# Side-chain swaps in a nanobody modelled against RecX

The target is the regulatory protein RecX from Propionibacteriaceae.

Target sequence: MTSDLEFARRIALRLLETRSRSEAELRDKLAARKVPPELVDELMTRFKEVGLVDDAAFARSLVRTRGEINRHGRSRIRRELQRRGIDPVEAESALDELETEEEAAHALAFATRRLRTLRGLEPHVVRRRLHGALARRGFSVGVCMEVVSQLLEDAGEDQPDLL

Starting nanobody, numbered sequentially along the chain: EVQLVESGGGLVQPGGSLRLSCAASGFDIELSSMSWVRQAPGKGLEWIGRINLLGKTDYNPSLKSLVTISRDNSKNTLYLQMNSLRAEDTATYYCARLGILSQSPAYWGQGTTVTVSS

Predicted starting complex, target first:
Amino acid sequence: MTSDLEFARRIALRLLETRSRSEAELRDKLAARKVPPELVDELMTRFKEVGLVDDAAFARSLVRTRGEINRHGRSRIRRELQRRGIDPVEAESALDELETEEEAAHALAFATRRLRTLRGLEPHVVRRRLHGALARRGFSVGVCMEVVSQLLEDAGEDQPDLL
Amino acid sequence: EVQLVESGGGLVQPGGSLRLSCAASGFDIELSSMSWVRQAPGKGLEWIGRINLLGKTDYNPSLKSLVTISRDNSKNTLYLQMNSLRAEDTATYYCARLGILSQSPAYWGQGTTVTVSS
Repeated sequence: MTSDLEFARRIALRLLETRSRSEAELRDKLAARKVPPELVDELMTRFKEVGLVDDAAFARSLVRTRGEINRHGRSRIRRELQRRGIDPVEAESALDELETEEEAAHALAFATRRLRTLRGLEPHVVRRRLHGALARRGFSVGVCMEVVSQLLEDAGEDQPDLL
Repeated sequence: EVQLVESGGGLVQPGGSLRLSCAASGFDIELSSMSWVRQAPGKGLEWIGRINLLGKTDYNPSLKSLVTISRDNSKNTLYLQMNSLRAEDTATYYCARLGILSQSPAYWGQGTTVTVSS
């Protein structure tokens, strides 16, 4: 072992230098490089002990990036976390850190940009296309409806007793 | 981090005018609904008005003829123009950012004080 484990360790470290990875992704890469399963198991144990592999931190970072940069909604981020092999409990824990108002802000930023491409269309067509685009991005129905309503002035009918 | 800093308060004579500013950082006011609220000494909060992300304004009916809310998205700054000021307009004036879903104040500034006196 010592030379086999050391060789496998160097492969794993090189993979982590390019980007952070979930445990599942790192396991897949090591298996593709024909590292024996028992060595992969040992490496994952050791890497988790020293924080080189941390699926909870990976999940939190992914939620932030996909929301803030890609403007994805909760359901789309959940599906990506699942594809990346994140345990469902850890995935939901990471998603719980995404405030509903924050998700709405991401949706509003996306929808405002998309609205520019819909100029000149009938209002009911704009509403349908904007809602559809938001839904495909994974935003909840409530977020989609509220964002579309605000951009098309439907929400302006509320009473002004907000303090 | 979200910050709102009001300025432009001070002493003004009755019948005068004043423009308050609210400098926003940590978010874009263009993508936000914003509000102005005031509190006279010893009194509760009084809603002045709001401006939504489309630029539509809505005002407290009792103040509508005296105030105008505007913004400059390039400076990320909200404004409150007040005219025909009276002694009862003496107050601390706050700007607030409204929650997108709640449509109620979520972040507040420290306020700027306006005193209307001879």

All structures and binding outcomes here are computed predictions, not measurements.

## 1. L54N and L101Y

With L54N and L101Y, interaction with RecX is predicted to be strongly disfavoured relative to the starting design, which remains the template. In the template, binder Leu54 in CDR2 rests against target Glu153, while binder Leu101 in CDR3 lies among target Thr100, Glu101, Ala104 and Glu146. The variant has no reliable modelled pose, so neither the polar asparagine nor the bulkier tyrosine can be singled out.

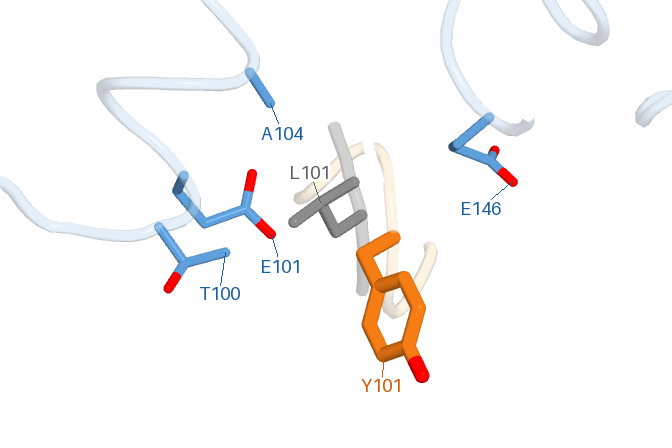
L101Y overlaid on the template's pose, with the old side chain gray, the new one orange and target Thr100, Glu101, Ala104 and Glu146 blue. Here and below, any dashes link polar atoms that lie close in one sampled model; the text goes by what most predictions agree on, which may be fewer bonds.

## 2. D58Y and G99D

D58Y and G99D are predicted to make the nanobody bind far worse, and both are dropped. Binder Asp58 has no steady partner on RecX, and binder Gly99 only grazes target Glu101. The variant cannot be placed confidently, although repulsion between the new aspartate and that glutamate is a plausible cause.

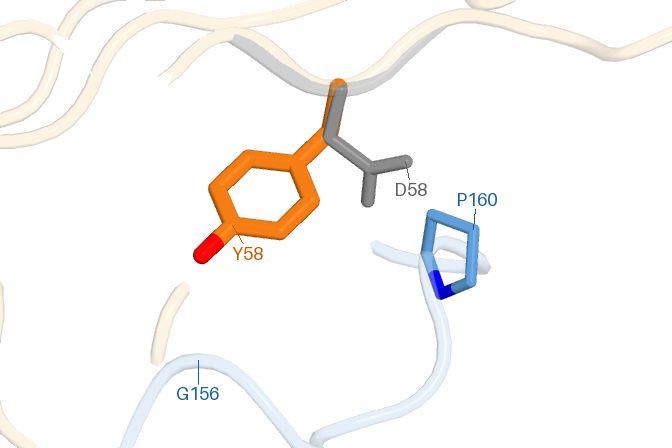
D58Y overlaid on the template's pose, with target Gly156 and Pro160.

## 3. L53N and L101G

When L53N and L101G enter the binder, predicted affinity falls sharply, so the template stands. Binder Leu53 originally sits against target Leu108, Gln150 and Leu151. Asparagine makes that position polar, while glycine removes the binder's Leu101 side chain. No dependable pose emerges, possibly because both loops lose nonpolar surface.

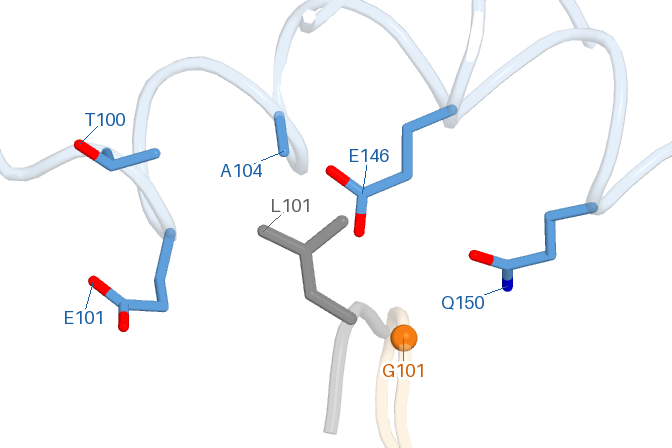
L101G, with target Thr100, Glu101, Ala104, Glu146 and Gln150.

## 4. L53F and Q103T

Between the template and the variant carrying L53F and Q103T, the better predicted binder is the template, by far. Phenylalanine keeps binder position 53 hydrophobic but may be too bulky beside target Leu108 and Leu151. Binder Gln103 only brushes target Gln150, yet its swap could also contribute, and the variant's placement is too uncertain to say.

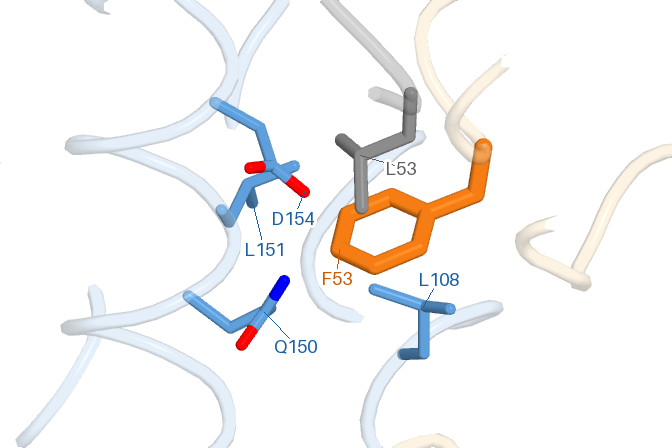
L53F, with target Leu108, Gln150, Leu151 and Asp154.

## 5. I29F and N52R

With I29F and N52R, interaction is predicted to be strongly favoured, and this variant becomes the template. Binder Asn52 has no steady target contact, whereas the longer, positive Arg52 forms a salt bridge with target Glu153 and leans on Asp154. The pose shifts: binder Leu53 and Leu54 exchange contacts with target Gln150, Leu151 and Glu153 for backbone hydrogen bonds to Asp154. Charge pairing is a likely explanation, but an indirect effect of binder Phe29, which makes no lasting target contact, is not excluded.

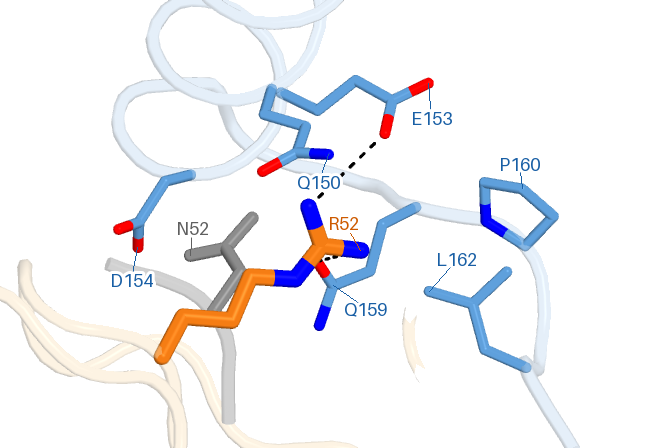
N52R, with target Gln150, Glu153, Asp154, Gln159, Pro160 and Leu162.

## 6. L53V and G99R

L53V and G99R leave predicted binding about the same, and neither is carried forward. Binder Val53 still meets target Leu108 and adds Leu151, while binder Arg99, like the glycine, scarcely reaches target Glu101. The shifted pose loses the binder's Arg52 salt bridge, perhaps offset by new framework contacts with target Gln159 and Leu162.

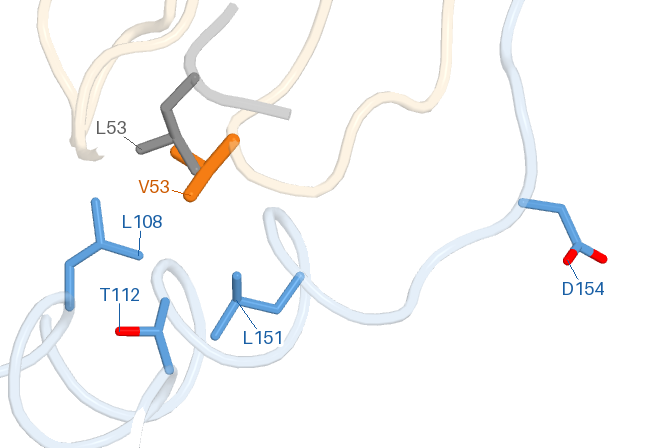
L53V, with target Leu108, Thr112, Leu151 and Asp154.

## 7. I100R and Q103S

When I100R and Q103S are introduced, computed affinity drops steeply, and the template is kept. Binder Ile100 nestles against target Ala104, Ala105 and Leu108, and binder Gln103 now hydrogen-bonds to target Gln150. The variant yields no trustworthy pose. A charged arginine probably suits that nonpolar helical surface poorly, though shortening the glutamine may matter too.

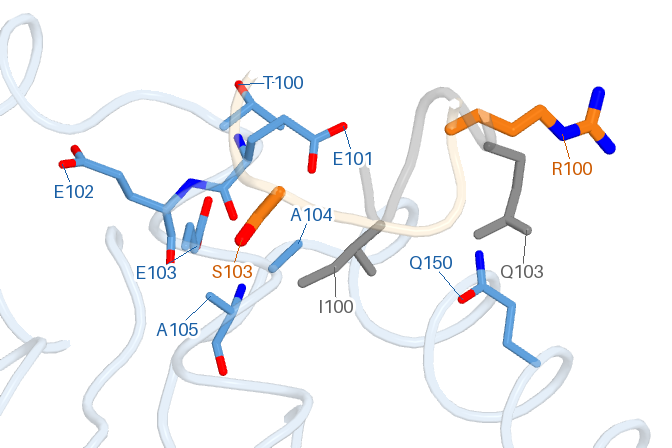
I100R and Q103S overlaid on the template's pose, with target Thr100 through Ala105 and Gln150.

## 8. D28I and S102G

Of the template and the variant with D28I and S102G, the template is expected to bind far better. Binder Ser102 makes a backbone hydrogen bond to target Glu101, while binder Asp28 has no steady contact at this stage. Glycine might loosen CDR3, but the variant has no well-defined pose to support that inference.

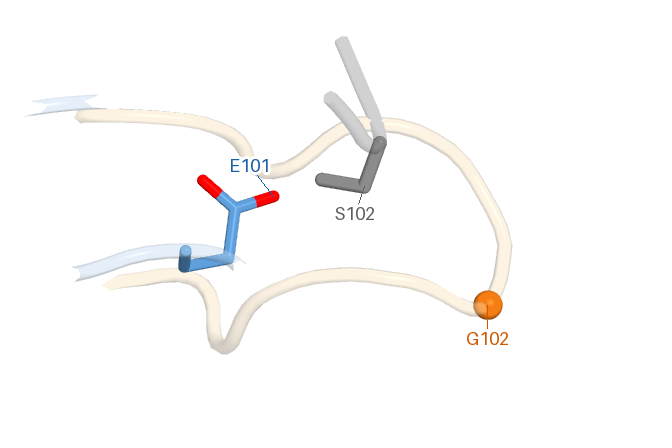
S102G overlaid on the template's pose, with target Glu101.

## 9. L54V and G55L

With L54V and G55L, the modelled interaction is disfavoured, and both swaps are set aside. Binder Leu54 lies against target Asp154 and Ala155, but the shorter valine meets Leu151 instead. Binder Leu55 loses the glycine's faint touch on target Asp154. As the pose shifts, binder residues 53, 54 and 56 give up their backbone hydrogen bonds to that aspartate, a loss that new contacts elsewhere apparently fail to repay.

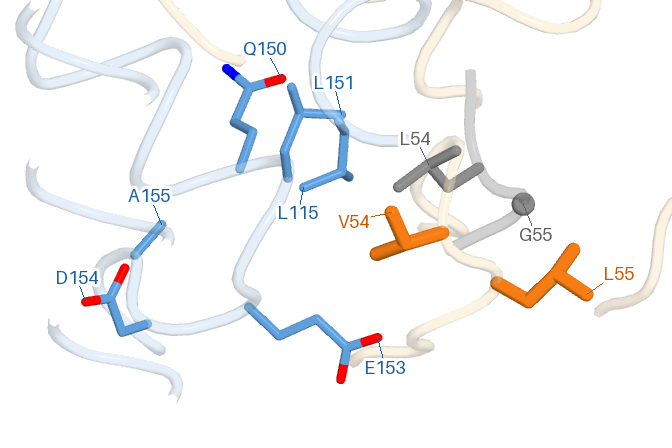
L54V and G55L, with target Leu115, Gln150, Leu151, Glu153, Asp154 and Ala155.

## 10. D28E and S102G

D28E and S102G make the nanobody a worse predicted binder, leaving the template unchanged. Binder Glu28 just reaches target Arg71, while binder Gly102 loses the serine's backbone bond to target Glu101 in a shifted pose. This variant differs from variant 8 only at binder position 28, so its milder setback suggests that an acid suits that site better than isoleucine.

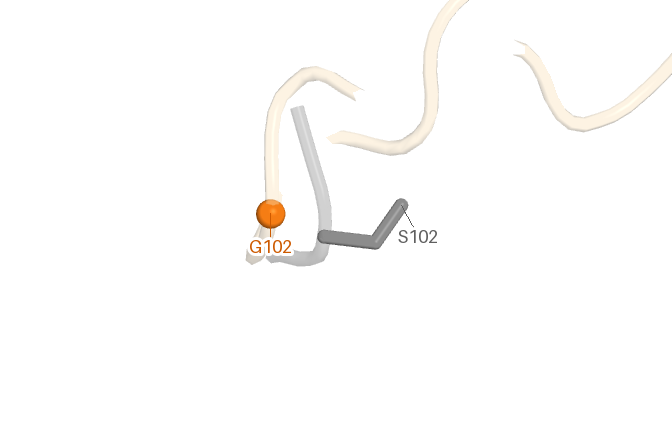
S102G, with the template overlaid on the new pose and no target residue near enough to draw.

## 11. S32Y and G99N

When S32Y and G99N are added, predicted affinity rises, and both enter the template. Where glycine only skims target Glu101, binder Asn99 lies against it and forms a hydrogen bond, as suits a neutral amide beside an acid. Binder Tyr32 gains faint contact with target Glu101 and Ala105. Meanwhile, binder Leu31 moves from target Thr112 to Leu108, and binder Leu101 releases target Glu101. The asparagine offers the clearer explanation, but neither swap is tested alone.

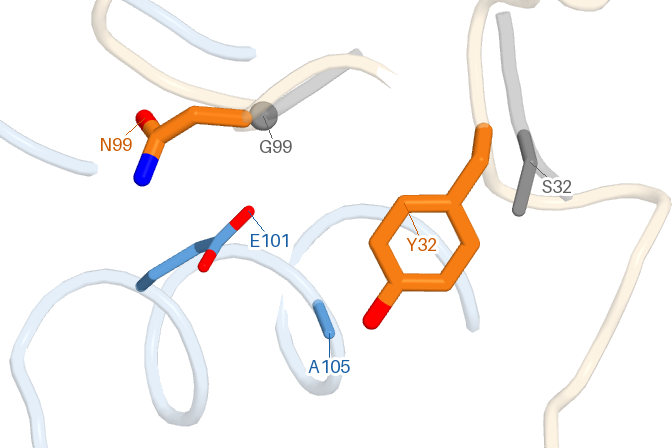
G99N and S32Y, with target Glu101 and Ala105.

## 12. R52H and Q103Y

Between the template and the variant bearing R52H and Q103Y, the template remains the better predicted binder. Binder His52, shorter than arginine and mostly neutral, keeps contact with target Asp154 but lacks the salt bridge to Glu153. Binder Tyr103 turns a marginal contact with target Gln150 into a hydrogen bond. The lost charge pair seemingly outweighs this and other gains.

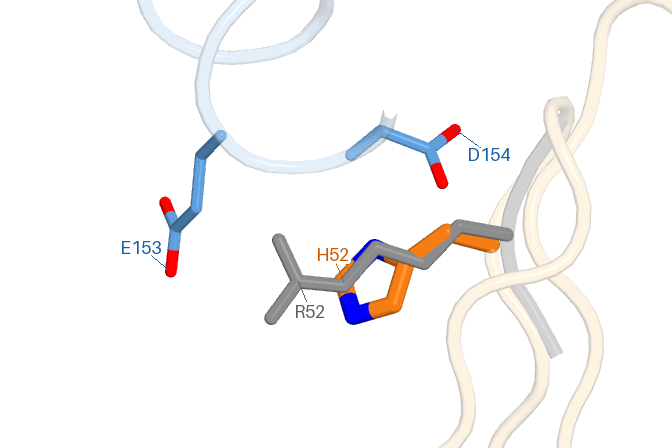
R52H, with target Glu153 and Asp154.

## 13. L54W and I100F

With L54W and I100F, interaction is expected to be strongly disfavoured, and the template is retained. Binder Trp54 spreads beyond the leucine's partners to target Leu115, Leu151, Gln159 and Leu162. Binder Phe100 keeps target Leu108 but leaves Ala104 and Ala105, and binder Arg52 switches its salt bridge from target Glu153 to Asp154. The large rings may disturb the fit despite the tryptophan's wider reach.

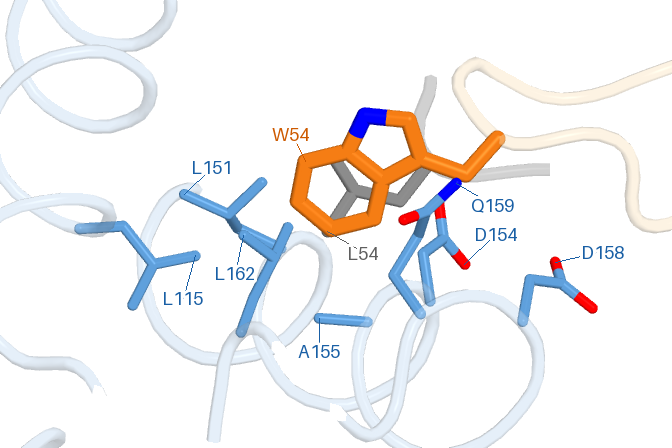
L54W, with target Leu115, Leu151, Asp154, Ala155, Asp158, Gln159 and Leu162.

## 14. K56R and L101I

K56R and L101I make little difference to predicted binding and are not adopted. At binder position 56, arginine trades the lysine's salt bridge with target Glu157 for a hydrogen bond to the Glu153 backbone, while still holding Asp154. Binder Ile101 keeps target Thr100 but loses Ala104 and Glu146. The contacts do not explain why these losses cost so little.

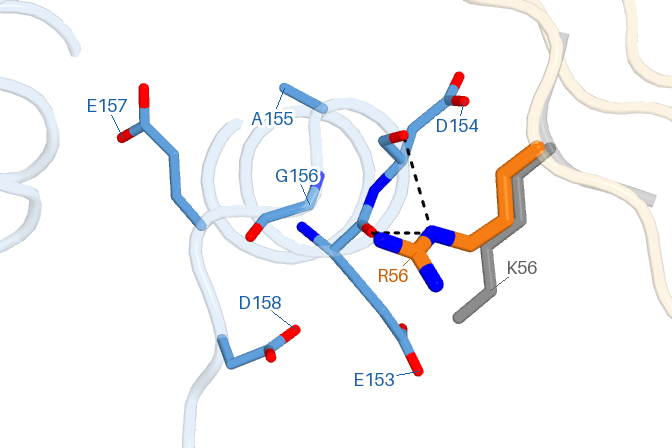
K56R, with target Glu153 through Asp158.

## 15. K56R and L98G

When K56R is paired with L98G, predicted affinity falls greatly, and the template stays. The variant has no credible pose, although binder Leu98 hardly contacts target Glu101 in the template. Because K56R is tolerated in variant 14, suspicion falls on the glycine, which may deprive CDR3 of internal support.

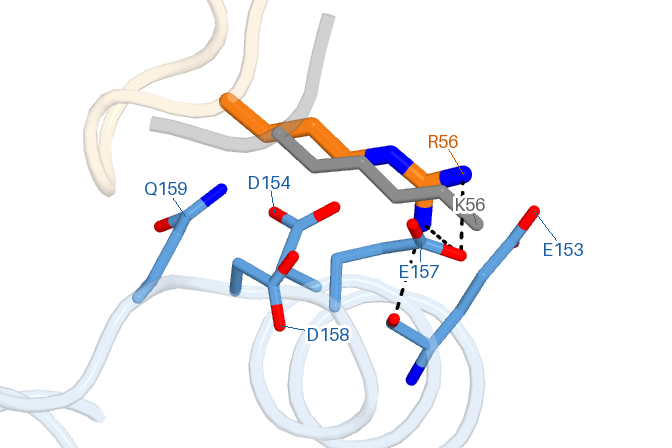
K56R, with target Glu153, Asp154, Glu157, Asp158 and Gln159.

## The resulting design and what the predictions favour

The best design is variant 11, which carries I29F, S32Y, N52R and G99N. It is predicted to bind far better than the start, with moderate confidence in its modelled interface.

Final sequence: EVQLVESGGGLVQPGGSLRLSCAASGFDFELYSMSWVRQAPGKGLEWIGRIRLLGKTDYNPSLKSLVTISRDNSKNTLYLQMNSLRAEDTATYYCARLNILSQSPAYWGQGTTVTVSS

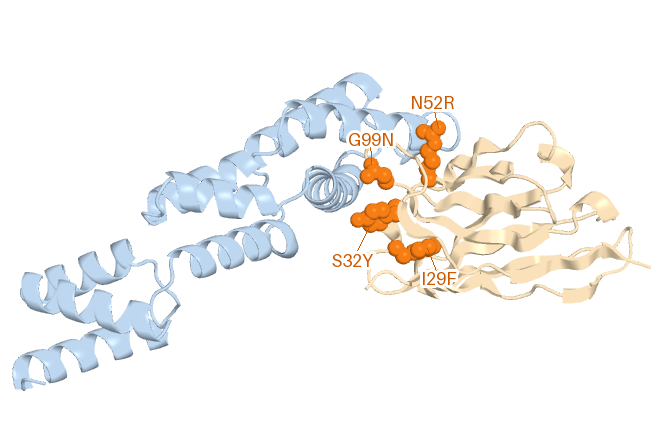
The final complex, with RecX pale blue, the nanobody pale orange and the side chains changed by I29F, S32Y, N52R and G99N as orange spheres.

The predictions favour complementary partners for the target's charges. These are a long, positive side chain at binder position 52 for target Glu153, a neutral hydrogen-bond donor at 99 for target Glu101, and an acid at 28, where aspartate forms a salt bridge with target Arg71 in the final model. Binder Lys56 pairs with target Glu157, though arginine appears acceptable there.

They also favour medium-sized aliphatic side chains. Binder Leu31, Leu53 and Ile100 gather around target Leu108, binder Leu101 covers target Thr100 and Ala104, and binder Leu54 sits where the CDR2 backbone grips target Asp154.

Because the swaps come in pairs, individual warnings remain inferences. The predictions argue against large rings at binder positions 53, 54, 100 and 101, polar replacements at 53, 54 and 100, an acid at 99, and new glycines in CDR3.